# An antibody against the loops of 2-iminobutanoate/2-iminopropanoate deaminase

How do you grip a surface where positive charges, greasy side chains and exposed backbone lie side by side? Each needs a different partner, and burying a polar group without one is costly. That is the problem posed by this site, mostly loops, on our target, 2-iminobutanoate/2-iminopropanoate deaminase.

Here is the target: MSSLIRKVITAAKNPRPIGPYSHAVLVDRTMYISGQVGLDPSSGKLVPGGVAEEAKQALTNMFEILKAAGCDFTNVVKTTVFLTDMNDFGTVNEVYKQFFKSDFPARSAYQVAALPIGAHVEIEAIAVQGPLTTASL

Here is our starting antibody Fv: VH: EVQLVQSGAEVKKPGASVKVSCKASGYNLRVFIMHWVRQAPGQGLEWIGGIQAREDFTIYRRKFQGRVTMTADTSTSTVYMELSSLRSEDTAVYYCARELYLALAYWGQGTLVTVSS VL: DVQVTQSPSSLSASVGDRVTITCRSSQSLSEFSTATALSWYLHKPGKAPQLLIYEISDRASGVPDRFSGSGSGTDFTLTISSLQPEDFATYYCMQLHGNTFTFGQGTKVEIK

Here is the predicted structure of the unmutated complex.
Amino acid sequence: MSSLIRKVITAAKNPRPIGPYSHAVLVDRTMYISGQVGLDPSSGKLVPGGVAEEAKQALTNMFEILKAAGCDFTNVVKTTVFLTDMNDFGTVNEVYKQFFKSDFPARSAYQVAALPIGAHVEIEAIAVQGPLTTASL
Amino acid sequence: EVQLVQSGAEVKKPGASVKVSCKASGYNLRVFIMHWVRQAPGQGLEWIGGIQAREDFTIYRRKFQGRVTMTADTSTSTVYMELSSLRSEDTAVYYCARELYLALAYWGQGTLVTVSS
Amino acid sequence: DVQVTQSPSSLSASVGDRVTITCRSSQSLSEFSTATALSWYLHKPGKAPQLLIYEISDRASGVPDRFSGSGSGTDFTLTISSLQPEDFATYYCMQLHGNTFTFGQGTKVEIK
């Protein structure tokens, strides 16, 4: 029985974690990306301007993780969107569409009691290193 | 923007301890790892260790394990490095440096610590 | 422990020369973690070190394009394509491996 390689993915432009988590973990071709919030990667503070600006920054931070693994958003096959208020879903969805344009990932979205650093949105993802071919059925 | 301001020069006797401070501004101290690096006269740069305040996590180069303690006070945005049982070879300029880019992107001005009898 | 060795230990060069400094680590940048990286620093007496290159080849903000980094595995190079008077300094490479940093011993670049 051969073992799979577990690779820790760290985006250089994002704050490096030395606590009990990674930016992402890659096993085989599948990458499990930790939830991203609207944290400004240079200051470590939540971006101002509300949930739309937070979503934009969260997905920008996710892109740095994708890039570190040779991926982009077309490699993302699953997302989970956490909101502190489900009334924000429409606003977040408009931002989401700017990053996910076709071949949309499977998605769950739901409301939570609180998110880190007082964030109003958090997005986690699963990606598969490419190339990927979209089948027509 | 990001500024790291260190405490002033220190003169110590062998066997004493020294505590150097690094006051940080322009970023969230809890999020980033702060490192300490020293340079003894005529020597190269030497990494001592790092601290991330959020996780209460420290990592020290093995050479310094048992003599160095790093702490943070997030209410004052200040990181401290304490080096005990000082010897003359601990005479050096001590720098704090904030990690970004998997590298030491921002540096304090340095603090000269002189250990002499 | 990771060992990081620079060569040469010092060199003398004239303004306009192409300068090459090498850095060799005892362990490869790990394919098992991207938290393994190589960076280059400039250090002048009386000043704090300055980051020049991160992630092997990426220039830090404000660093002139005469500075370039390259390499892979255990062997890395800093190149100054046309040495300027302000470039005489000591240069260090540094490897992040796991949670620890290791500096090379430094290379002093002196102007003839």

Numbering runs sequentially along each chain. I label antibody residues heavy or light; the rest belong to the target. Each step modifies the best design so far, the reference. Every structure and outcome here is computed from a model of the interface, not measured.

## Serine in place of light Phe32

With serine in place of light Phe32, predicted binding is essentially unaffected. The phenylalanine rests against target Ile5 and shares a backbone hydrogen bond with Val8. Serine meets Lys7 instead, while heavy Leu102 picks up Thr10. Perhaps these changes cancel. We keep the starting design.

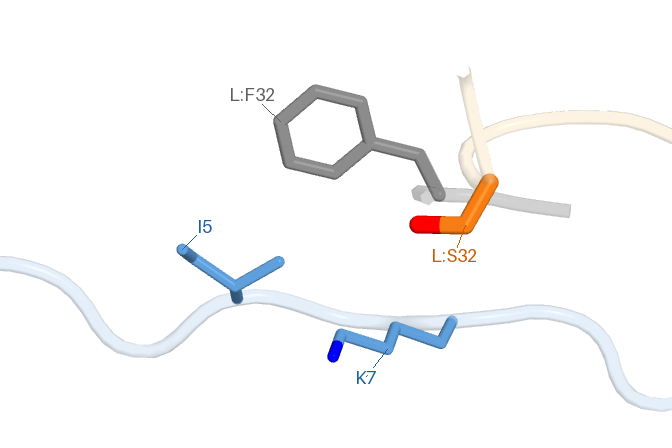
Serine (orange) in place of light Phe32 (gray), with target Ile5 and Lys7 in blue. Each close-up shows one of several predicted models, with close polar atoms joined by dashes; some don't hold up in repeat predictions, and the text doesn't count them.

## Tryptophan in place of heavy Ile33

Should we put tryptophan in place of heavy Ile33, recognition is predicted to deteriorate sharply. Isoleucine fits against target Arg16 and Ile18, whereas with tryptophan the antibody cannot be placed reliably. The double ring is probably too large for that space. Isoleucine stays.

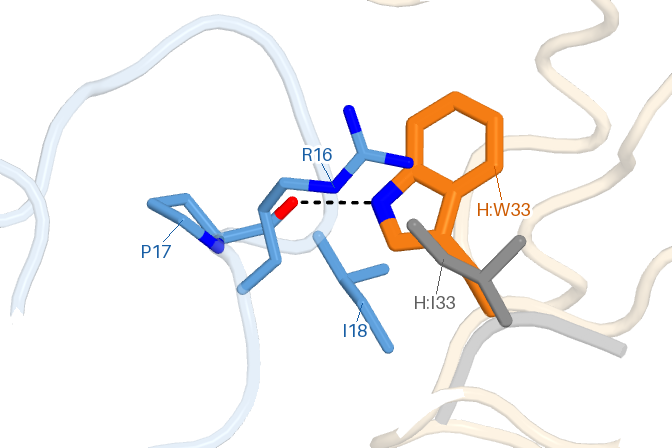
Tryptophan in place of heavy Ile33, with target Arg16, Pro17 and Ile18.

## Tryptophan in place of heavy Leu102, tyrosine in place of light Thr34

With tryptophan in place of heavy Leu102 and tyrosine in place of light Thr34, the modelled binder appears to underperform the reference badly. The leucine lies against target Ala12 and Arg16, and the threonine hydrogen-bonds to the backbone of Val8 and Thr10. Afterward, no trustworthy arrangement emerges. Crowding is plausible at either position, and we keep neither mutation.

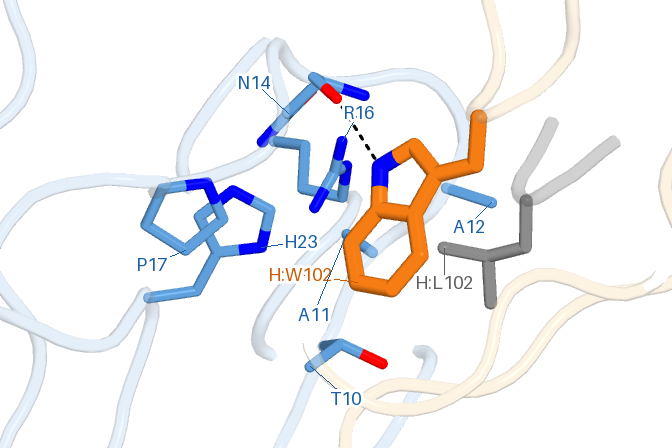
Tryptophan in place of heavy Leu102, with target residues including Thr10, Ala12 and Arg16.

## Aspartate in place of heavy Glu55

Against the reference, aspartate in place of heavy Glu55 likely wins on predicted binding. Glutamate leans on target Gly19 and Pro20, while aspartate only grazes Gly19. But consider its neighbours in CDR-H2: heavy Gln52 gains a hydrogen bond to the Arg16 backbone, and heavy Arg54 bonds to Tyr21. The shorter side chain may let the loop settle more comfortably. This becomes our reference.

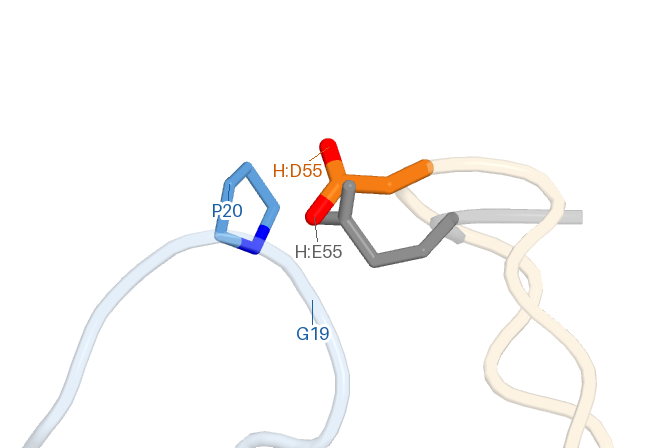
Aspartate in place of heavy Glu55, with target Gly19 and Pro20.

## Aspartate in place of light Leu96

Introduced into the reference, aspartate in place of light Leu96 produces a large loss in predicted binding. Leucine sits against target Arg16; aspartate leaves the complex without a dependable geometry. Why would an acid fare poorly beside arginine? Heavy Glu99 already supplies a salt bridge, so we may be burying surplus charge while removing nonpolar support. We retain leucine.

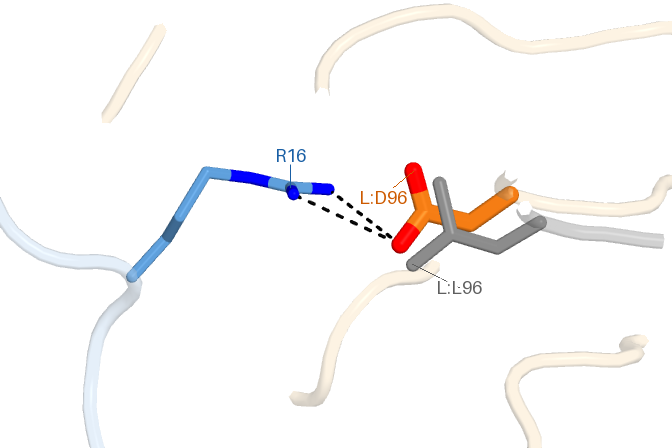
Aspartate in place of light Leu96, with target Arg16.

## Serine in place of heavy Gly50, proline in place of light Leu96

With serine in place of heavy Gly50 and proline in place of light Leu96, computed binding is far worse. In the reference, the glycine skims target Ile18 and the leucine supports Arg16. The variant's contacts are too uncertain to read. Serine might crowd its surroundings, or proline might distort CDR-L3. We drop both.

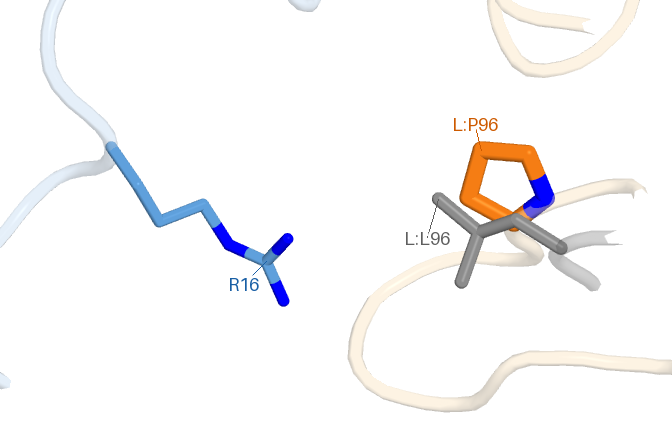
Proline in place of light Leu96, with target Arg16.

## Valine in place of heavy Ile33, serine in place of light Ala35

Should we put valine in place of heavy Ile33 and serine in place of light Ala35, recognition is expected to continue largely unaltered. Valine keeps target Ile18 but lets go of Arg16, and serine touches Thr10 more faintly than alanine. Heavy position 33 seems to tolerate trimming better than enlargement. The reference stands.

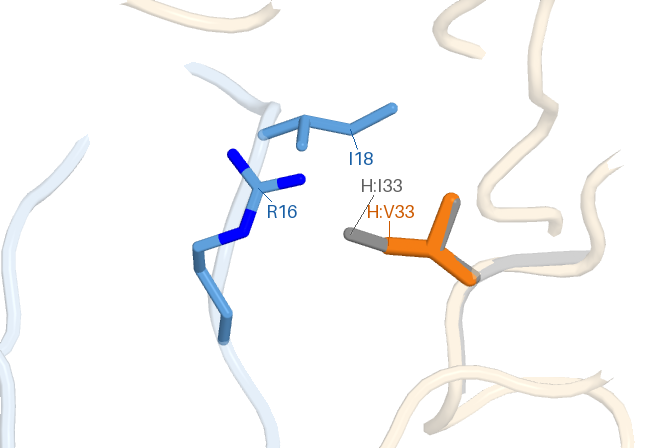
Valine in place of heavy Ile33, with target Arg16 and Ile18.

## Histidine in place of heavy Tyr27, phenylalanine in place of heavy Tyr101

With histidine in place of heavy Tyr27 and phenylalanine in place of heavy Tyr101, the modelled binder appears to underperform the reference. Histidine loses tyrosine's contact with target Ser43, phenylalanine stays against Lys13, and heavy Phe32 gains Pro41. The Ser43 loss is a possible cause, but this step cannot separate the mutations. Both tyrosines stay.

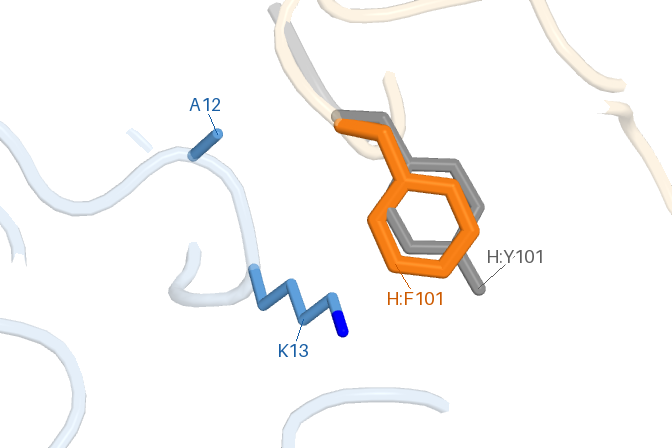
Phenylalanine in place of heavy Tyr101, with target Ala12 and Lys13.

## Glutamate in place of heavy Val31, isoleucine in place of light Glu55

Against the reference, glutamate in place of heavy Val31 with isoleucine in place of light Glu55 likely loses heavily on predicted binding. Valine nestles among target Pro15, Leu39 and Gly44; glutamate keeps only Gly44. Nearby, heavy Tyr27 releases Ser43, and heavy Asn28 loses its hydrogen bonds to Ser43 and Gly44.

Meanwhile, the isoleucine retains Ala12 and adds Lys13, which also gains a salt bridge to light Asp58. Charge on a nonpolar patch may dislodge CDR-H1, although neither mutation is tested alone. Neither goes forward.

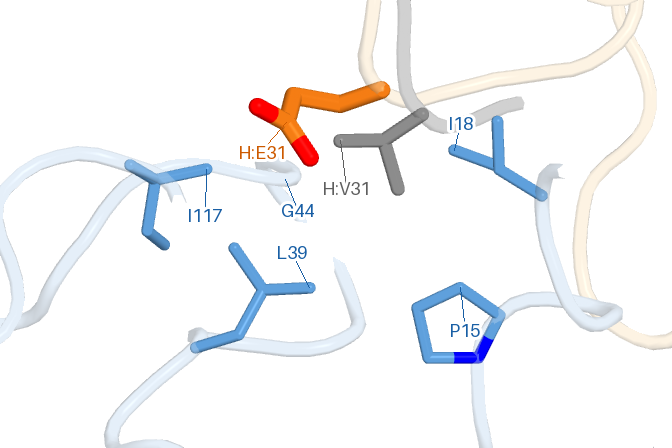
Glutamate in place of heavy Val31, with target residues including Pro15, Leu39 and Gly44.

## Glutamine in place of heavy Leu100

Introduced into the reference, glutamine in place of heavy Leu100 produces a gain in predicted binding. Leucine just brushes target Pro41, and glutamine brushes Lys13 and Ser42 as well. An amide may suit these partly polar surroundings, though such faint contacts hardly explain the gain. We carry it forward.

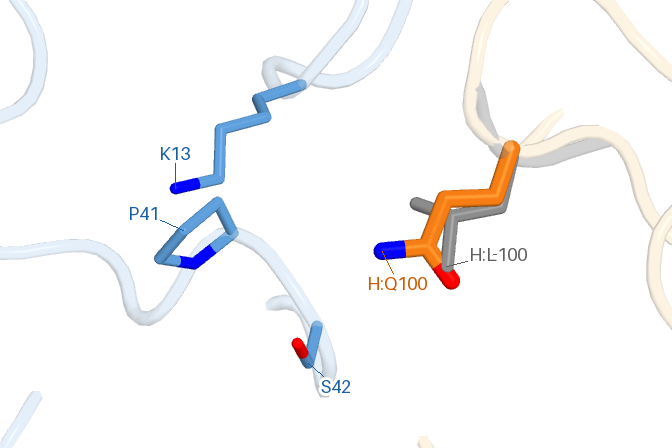
Glutamine in place of heavy Leu100, with target Lys13, Pro41 and Ser42.

## Aspartate in place of heavy His35

With aspartate in place of heavy His35, computed binding is worse. Histidine lightly touches target Arg16, while aspartate makes no lasting contact. Heavy Gln100 gains a hydrogen bond to the Pro41 backbone, but heavy Gln52 loses its bond to Arg16, and heavy Glu99 no longer presses against that arginine. Again, an added acid seems to unsettle this neighbourhood. Histidine stays.

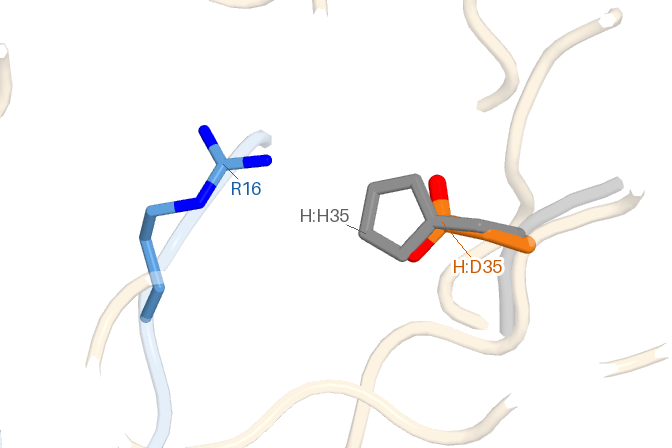
Aspartate in place of heavy His35, with target Arg16.

## Glutamine in place of heavy Asp55, phenylalanine in place of light Ser33

Should we put glutamine in place of heavy Asp55 and phenylalanine in place of light Ser33, recognition is predicted to deteriorate severely. Glutamine contacts target Ile18 rather than Gly19. The serine grazes Lys7 and Val8, the phenylalanine only Val8.

Contacts appear elsewhere with Pro41, Lys7 and Arg16, but heavy Val31 loses Leu39, and heavy Ile33 and heavy Gln52 lose their respective packing and hydrogen bond with Arg16. Either mutation could drive this rearrangement. We keep the reference.

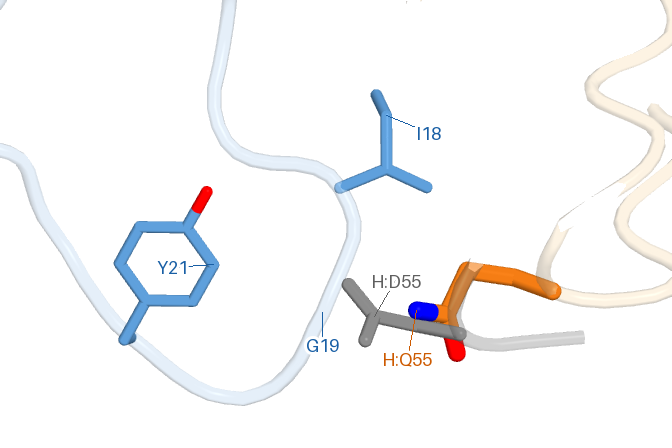
Glutamine in place of heavy Asp55, with target Ile18, Gly19 and Tyr21.

## Tryptophan in place of heavy Tyr101

With tryptophan in place of heavy Tyr101, the modelled binder appears to match the reference. Both residues lie against target Lys13 and share a backbone hydrogen bond with Ala12. The larger ring apparently fits but adds nothing, so tyrosine stays.

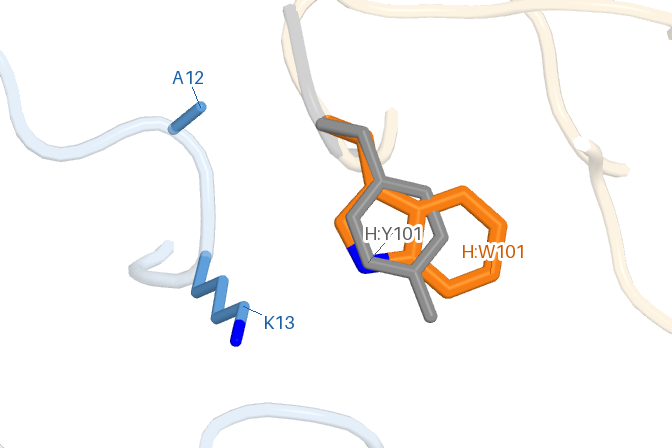
Tryptophan in place of heavy Tyr101, with target Ala12 and Lys13.

## Leucine in place of heavy Arg54, serine in place of heavy Phe57

Against the reference, leucine in place of heavy Arg54 with serine in place of heavy Phe57 likely wins on predicted binding. Leucine gives up arginine's hydrogen bond to target Tyr21 and scarcely reaches it. Serine keeps Ile18 but sheds phenylalanine's contacts with Gly19 and Pro20.

Heavy Asp55 also loses Gly19, light Phe32 trades Ile5 for Lys7, and light Thr34 loses its bond to Thr10. These changes are mostly losses and do not explain the gain. We adopt the pair, crediting neither alone.

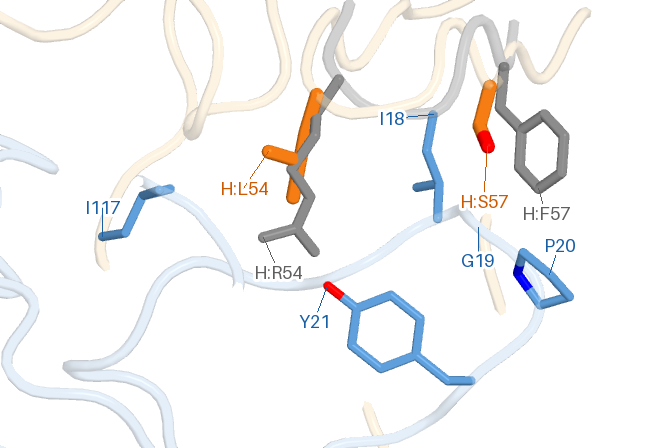
Leucine in place of heavy Arg54 and serine in place of heavy Phe57, with target residues including Ile18, Gly19, Pro20 and Tyr21.

## The resulting design and what the target wants

That gives us our best design, predicted to bind far better than the start, with a confidently modelled interface. It carries heavy Leu54, heavy Asp55, heavy Ser57 and heavy Gln100.

Here is its sequence: VH: EVQLVQSGAEVKKPGASVKVSCKASGYNLRVFIMHWVRQAPGQGLEWIGGIQALDDSTIYRRKFQGRVTMTADTSTSTVYMELSSLRSEDTAVYYCAREQYLALAYWGQGTLVTVSS VL: DVQVTQSPSSLSASVGDRVTITCRSSQSLSEFSTATALSWYLHKPGKAPQLLIYEISDRASGVPDRFSGSGSGTDFTLTISSLQPEDFATYYCMQLHGNTFTFGQGTKVEIK

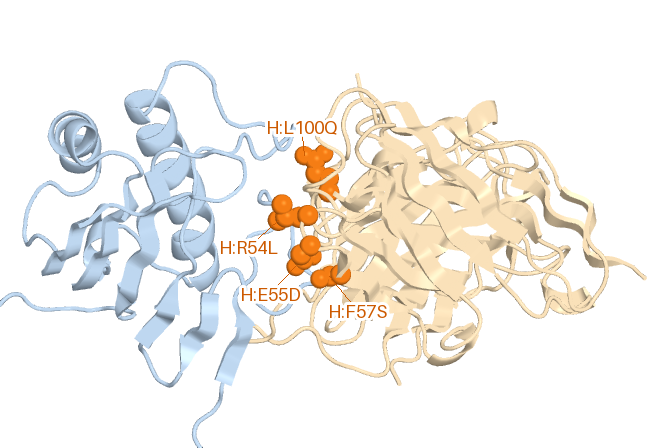
The whole final complex, with the target pale blue, the antibody pale orange and side chains that differ from the start as orange spheres.

So what do the predictions favor? Around target Arg16, they favor a mixed setting: a salt bridge from heavy Glu99, hydrogen bonds from heavy Gln52 and light Asn99, and medium-sized aliphatic side chains at heavy 33, heavy 102 and light 96.

Across target Pro15, Leu39 and Ser42 through Gly44, they favor a small nonpolar residue at heavy 31, aromatic rings at heavy 27 and 32, and hydrogen bonds from heavy Asn28. Beside Lys13, heavy 101 accepts tyrosine or tryptophan. At the margins, they prefer polar glutamine at heavy 100, short aspartate at heavy 55, and leucine with serine at heavy 54 and 57.

They argue against extra acids near Arg16 and a bulky ring at heavy 33. More tentatively, since the evidence comes from paired mutations, they also discourage bulk at heavy 102 and charge at heavy 31.